A minibinder against a bacterial DUF5615 domain

The surface that this binder covers on a bacterial DUF5615 domain-containing protein combines a helix, the ends of two strands and nearby loops. It is chemically mixed, with hydrophobic side chains lying among basic and acidic ones. The binder is a helical protein of 91 residues.

Target sequence: MKLLIDECVGPSVVRWLKEQNHDVVSIYDDFAGMKDVHVLQKSVTENRILITHDKDFGELIFKKKYQHCGILFLKLLDQQPTSTMRILERIITKHSNDLRNNFVIVTEVNIRIIKPQNSFEL

Starting binder sequence: SEREREIMSLIERIRALKEEVERLAEKPDMSEEEVNRLLNLFSKYRVVKNAFLDKIFESEDEELKRFGEEAARLTVKVKERLEEIKRERNQ

Predicted complex (target, then binder):
Amino acid sequence: MKLLIDECVGPSVVRWLKEQNHDVVSIYDDFAGMKDVHVLQKSVTENRILITHDKDFGELIFKKKYQHCGILFLKLLDQQPTSTMRILERIITKHSNDLRNNFVIVTEVNIRIIKPQNSFEL
Amino acid sequence: SEREREIMSLIERIRALKEEVERLAEKPDMSEEEVNRLLNLFSKYRVVKNAFLDKIFESEDEELKRFGEEAARLTVKVKERLEEIKRERNQ
């Protein structure tokens, strides 16, 4: 899969995803002003599923109506890399076809798939 | 069913480990030996908890899901306690 990994997810998860033969771009904070909007814009421009722990992307999508091409929001209580990898492996194995163009929320026990609504172009 | 028996076994193991992990994590003044015991029990707890979460993912049983969420919360609580102990020793 083509993935954009938000900085908060961490380098060991990025390395693991690359070892699984995914096309992975990892975001580092390139500039003090480069915020969630720029990360989201990059994911759309490059047609990558955005993987993040950051709840603020929900505001961009649902309150501010920004366009996206698929977001996996990891709403985990336990954010250790090994726990994140286990959940990502399960989602990629069982739900990979549910990610494109959807806002997907994952917890330790549930997945919620939110289909696109009206969006503002970025 | 076999799945149901496996889930019940994991619940009992989680309950047993949870009691001891919570008791140790809540102690105000832990010896080095007690911290090491907590680390060992916590490692075992995480393995069993993760096996349980894998088996009940997307379950329609709300009670199982609540149990899984509580089990995950204990992981966070113990990790925070261990970080607190580390900070106290560095002061």

The binder's second helix meets the target's Arg86, Arg90, Asp78, Glu108 and Val109. The loop that follows reaches the target's Ile91, His95 and the stretch from Glu108 to Ile111, while the third helix lies across the target's Leu77, Asp78, Glu108 and Val109.

All structures here are computed, and every statement about binding is a prediction from a modeled interface, not a measurement. Each mutant is compared with the parent, the best design up to that point.

The Glu58Gln/Glu69Trp mutant is expected to be a weaker binder than the starting design. In the parent, Glu58 in the loop hydrogen-bonds to the target's His95, touches Ile111 and pairs its backbone with that of Val109, while Glu69 in the third helix rests against Val109. The mutant cannot be placed reliably on the target, and neither mutation can be singled out.

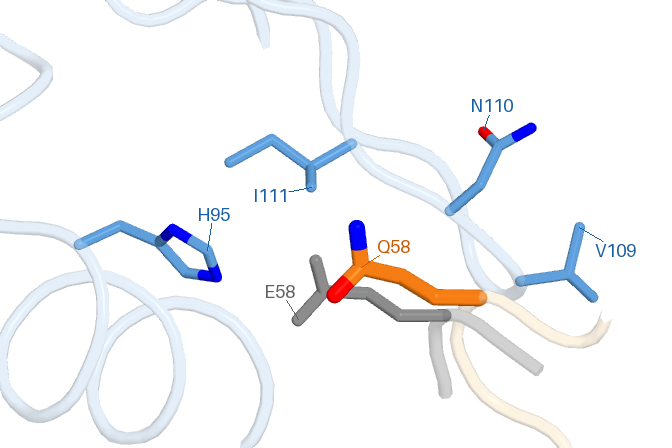
Glu58Gln near the target's His95, Val109, Asn110 and Ile111, with the old side chain gray, the new one orange and target residues blue. Dashes in these pictures mark polar contacts in a single prediction; the description keeps to bonds found in a majority of the models.

Glu58Ala is expected to be a stronger binder, and it becomes the parent. Alanine gives up the target's His95 and Ile111 but keeps the backbone hydrogen bond to Val109. Elsewhere, the binder's Lys65, Val76 and Lys79 gain contacts with the target's Asn110, Asp78 and Gln80, respectively. The binder's Lys49 and Thr75 lose Asp78, and its Ala72 loses Leu77. The glutamate side chain is evidently dispensable, and a smaller residue may let the binder settle more favorably.

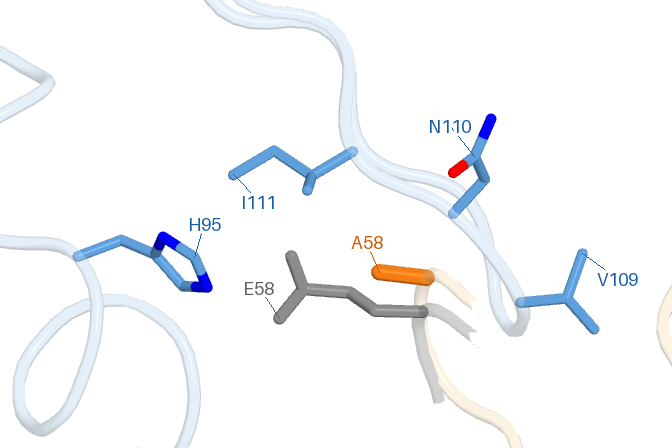
Glu58Ala beside the target's His95, Val109, Asn110 and Ile111.

With Ala71Leu, the design is expected to be a stronger binder, and the leucine is carried forward. Neither residue at this third-helix position makes a lasting contact with the target, so the contacts do not explain the gain. Leucine might improve packing within the binder itself.

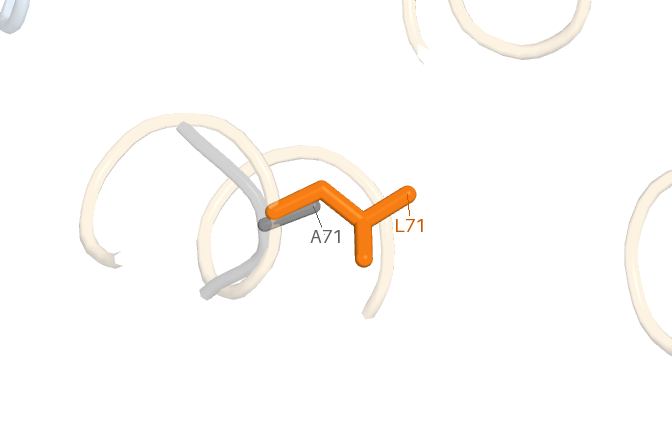
Ala71Leu, with no target residue close enough to be drawn.

Leu53Met/Glu69Asp is expected to be a much weaker binder. The parent's Leu53, in the second helix, grazes the target's Arg90, Glu108 and Val109, and its Glu69 leans on Val109. No dependable binding arrangement emerges for the mutant. Methionine is longer than leucine and aspartate suits a helix less well than glutamate, so either could contribute.

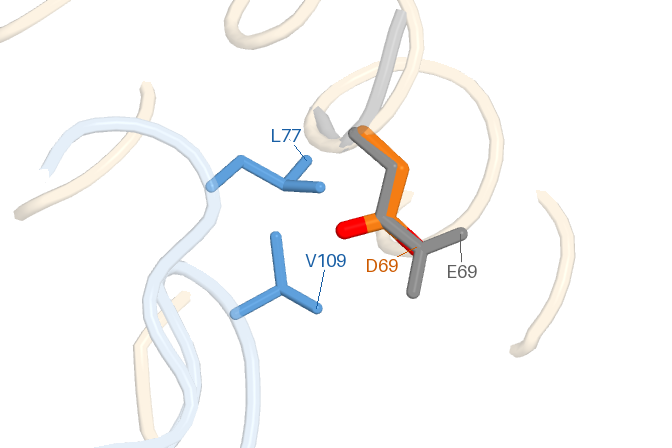
Glu69Asp, laid onto the parent's pose, near the target's Leu77 and Val109.

The Phe57Leu mutant is expected to be a far weaker binder. Phe57 projects from the binder's loop into a site formed by the target's Arg90, Ile91, Val106, Glu108, Val109, Asn110 and Ile111. With leucine, the position of the binder becomes uncertain. Hydrophobic character alone seems insufficient, probably because it takes a broad, flat ring to span this site.

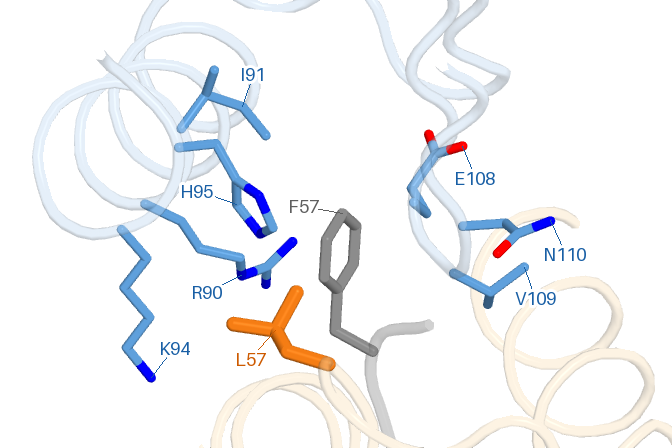
Phe57Leu, laid onto the parent's pose, among the target's Arg90, Ile91, His95 and Glu108 to Asn110.

Lys65Leu is expected to be a weaker binder. From the third helix, the parent's lysine lies along the target's Val109 and Asn110. Leucine keeps only Val109, and a new contact between the binder's Val76 and the target's Leu77 does not compensate. The shorter side chain may lack the necessary reach.

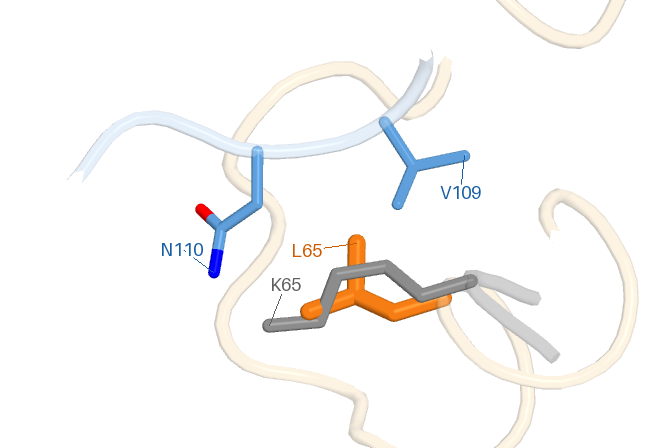
Lys65Leu next to the target's Val109 and Asn110.

A weaker binder is also expected from Lys65Ala. Alanine loses the target's Asn110 and only brushes Val109. Together with the leucine result, this suggests that position 65 needs enough side chain to cover both residues.

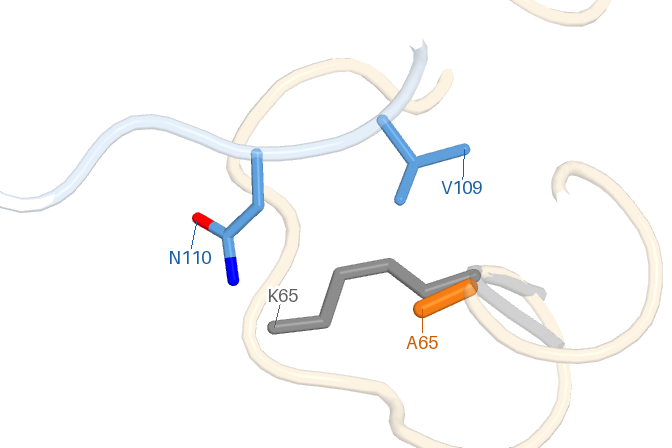
Lys65Ala facing the target's Val109 and Asn110.

Leu53Ile is expected to be a much weaker binder. Isoleucine retains light contact with the target's Arg90 and Glu108 but loses Val109. The binder shifts on the target, and its Phe57 no longer reaches Val106. Isoleucine branches closer to the backbone than leucine, and that difference in shape may disturb the seating of the nearby ring.

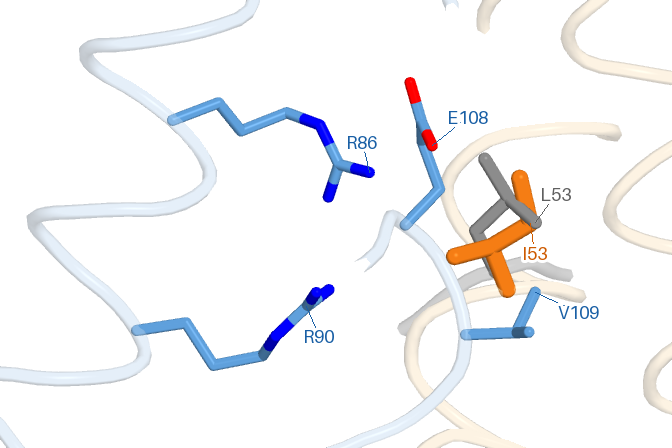
Leu53Ile near the target's Arg86, Arg90, Glu108 and Val109.

The double mutant Asp54Glu/Lys79Pro is expected to be a weaker binder. In the parent, Asp54 in the second helix forms a salt bridge with the target's Arg90, while Lys79 in the third forms one with Asp78 and touches Gln80. Both bridges disappear, leaving only slight contact with Arg90 and Gln80. The longer glutamate may misplace its charge and proline may distort the helix, but their effects cannot be separated.

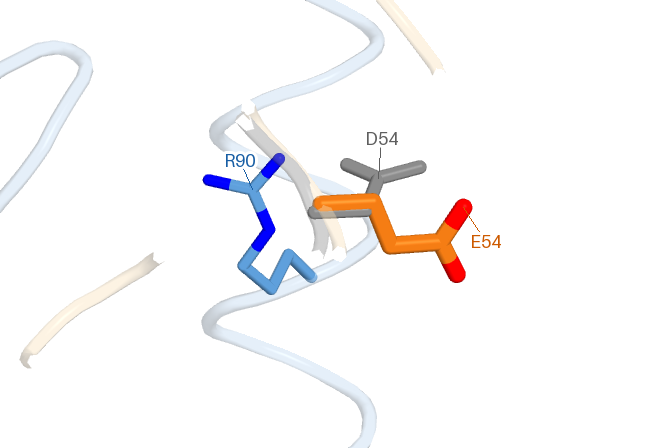
Asp54Glu opposite the target's Arg90.

For Leu53Val/Ala58Asp, the expectation is a much weaker binder. Val53 sits against the target's Val109 but loses the light contacts with Arg90 and Glu108. Asp58 gains a hydrogen bond to the target's His95 while losing the backbone bond to Val109. The binder's Phe57 again parts from Val106, as it did with isoleucine at 53. Branching near the backbone may be a shared cause, although the aspartate could also be responsible.

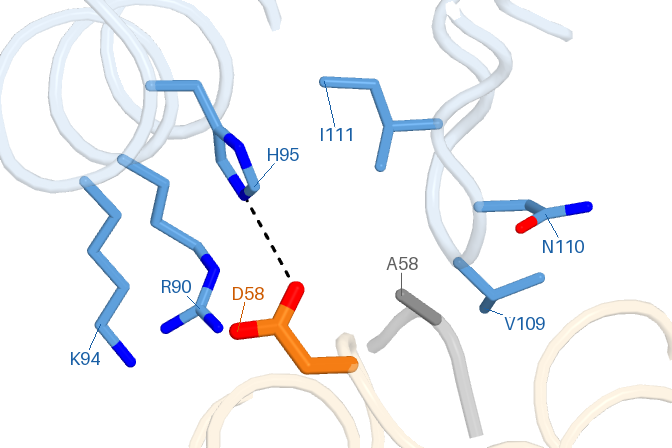
Ala58Asp near the target's Arg90, Lys94, His95 and Val109 to Ile111.

Gly68Ala is expected to be a far weaker binder. Gly68, in the third helix, makes only glancing contact with the target's Val109, yet adding a methyl group leaves the complex without a well-defined arrangement. Alanine normally favors a helix, so the likely problem is space: glycine may leave the room that Val109 needs.

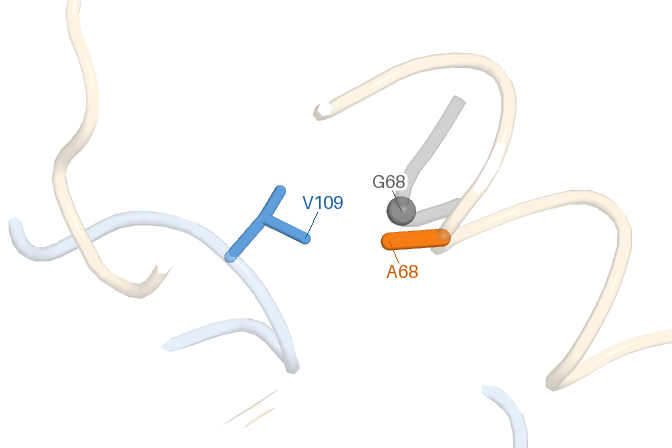
Gly68Ala beside the target's Val109.

Phe57Ile/Ala58Asp is expected to be a much weaker binder. These mutations replace both the ring that sits between the target's Ile91 and Ile111 and the alanine whose backbone bonds to Val109. The mutant has no reliable placement. Loss of the ring would fit the Phe57Leu result, but the aspartate's share is unknown.

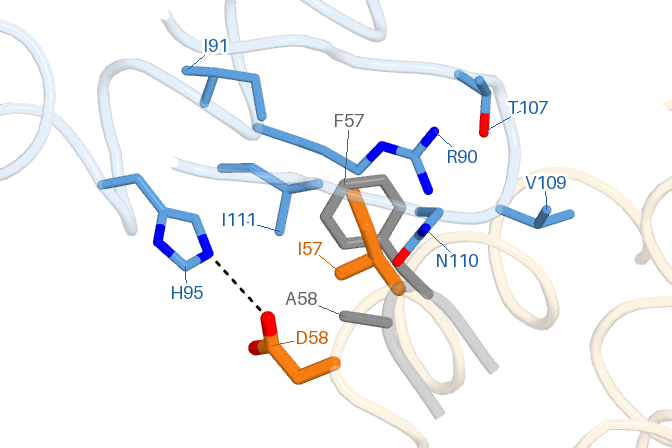
Phe57Ile/Ala58Asp near the target's Arg90, Ile91, His95 and Val109 to Ile111.

Phe57His, too, is expected to be a far weaker binder. Histidine keeps a flat ring in the loop, but the model cannot settle on how the mutant binds. Its ring is smaller and more polar than that of phenylalanine, probably a poor match for the target's Ile91, Val106 and Ile111.

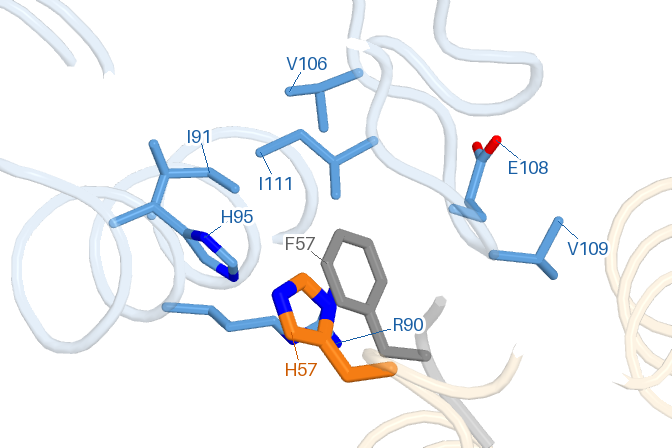
Phe57His, laid onto the parent's pose, among the target's Arg90, Ile91, Val106, Val109 and Ile111.

Asn50Glu is expected to be about as strong a binder as the parent, which is retained. Both side chains rest against the target's Arg86 from the second helix. The added negative charge produces no salt bridge in the model, which may be why it brings no gain.

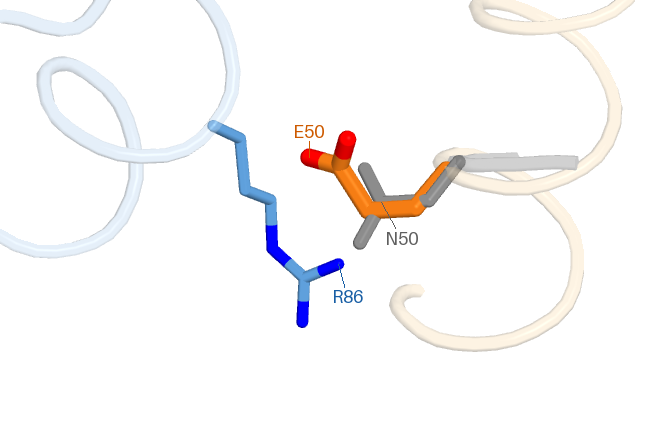
Asn50Glu against the target's Arg86.

The Glu69Leu/Val76Thr mutant is expected to be a weaker binder. Leu69 keeps the target's Val109 and adds Leu77, while Thr76 trades contact with Asp78 for a hydrogen bond to the backbone of Leu77. The binder's Leu53 presses more closely on Glu108, but its Lys65 loses Asn110. That loss recalls Lys65Leu and Lys65Ala, though the contacts, several of which look favorable, do not clearly explain the result.

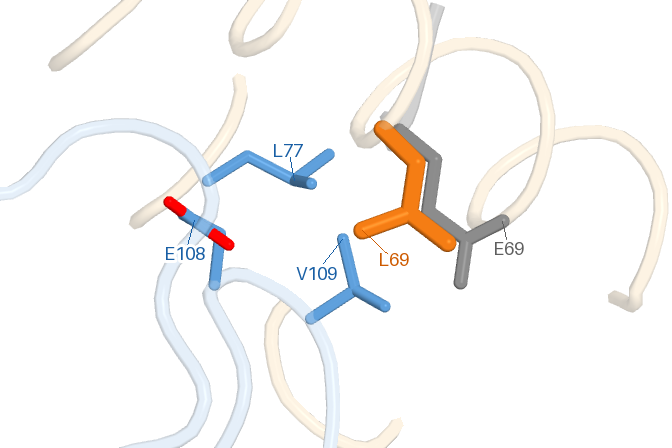
Glu69Leu near the target's Leu77, Glu108 and Val109.

Lys65Phe/Lys79Tyr is expected to be a stronger binder, and both mutations pass into the new parent. Phe65 covers the target's Val109 and Asn110, as lysine did and as leucine and alanine did not. Tyr79 keeps Gln80 but gives up the salt bridge to Asp78, and the binder's Glu69 moves from Val109 to Leu77. The rings may offer broader, less flexible surfaces than the lysines, but neither can be credited alone.

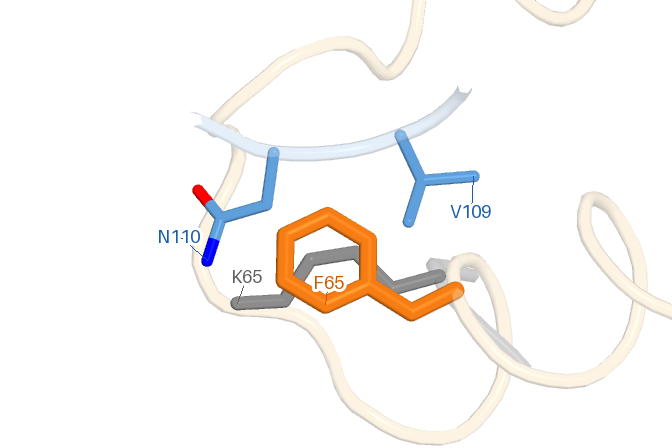
Lys65Phe against the target's Val109 and Asn110.

Made in this parent, Phe57Leu is again expected to be a much weaker binder. The ring's contacts with the target, from Arg90 and Ile91 across to Ile111, give way to an uncertain arrangement. The aromatic residues at 65 and 79 apparently cannot substitute for it.

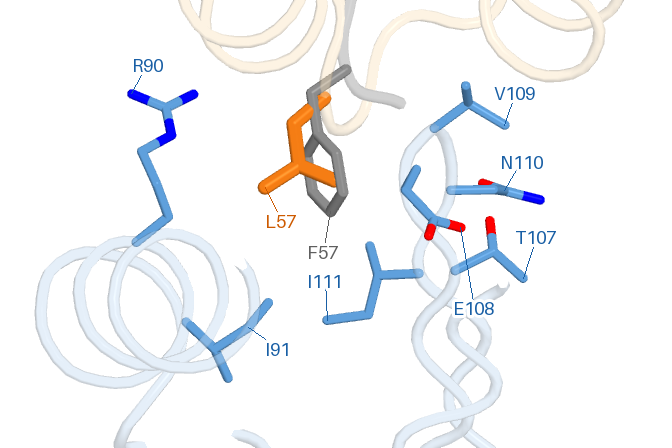
Phe57Leu near the target's Arg90, Ile91 and Thr107 to Ile111.

The best design overall carries Glu58Ala/Lys65Phe/Ala71Leu/Lys79Tyr. It is expected to be a much stronger binder than the starting design, and its interface is modeled with confidence.

Final binder sequence: SEREREIMSLIERIRALKEEVERLAEKPDMSEEEVNRLLNLFSKYRVVKNAFLDKIFASEDEELFRFGEELARLTVKVYERLEEIKRERNQ

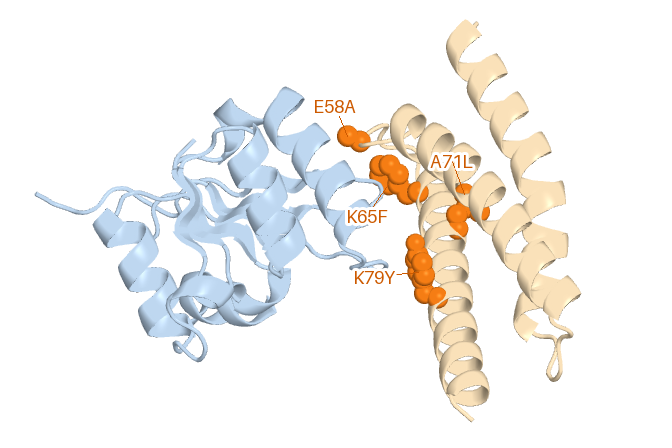
The final complex, with the target pale blue, the binder pale orange and the side chains that differ from the start shown as orange spheres.

For this target, the predictions favor a large nonpolar ring at binder position 57, set between the target's helix and the Val106 to Ile111 stretch. The target's Val109 is the other focus. It is best served by the binder's Ile56 alongside it, a small Ala58 bonding through the backbone, glycine at 68 to leave room, and a side chain at 65 large enough to reach Asn110 as well.

Around this center, the favored binder keeps Leu53 and uses Asp54 to pair with the target's Arg86 and Arg90, while position 50 accepts asparagine or glutamate. Along the third helix, Glu69, Ala72 and Arg73 cover the target's Leu77, Val76 meets Asp78, and Tyr79, tested only together with Phe65, meets Gln80. Leucine is preferred to alanine at 71, away from the interface. The predictions argue against smaller or more polar residues at 57, a side chain at 68, short side chains at 65 and branching near the backbone at 53. They also give no reason to pursue a hydrogen bond from position 58 to the target's His95.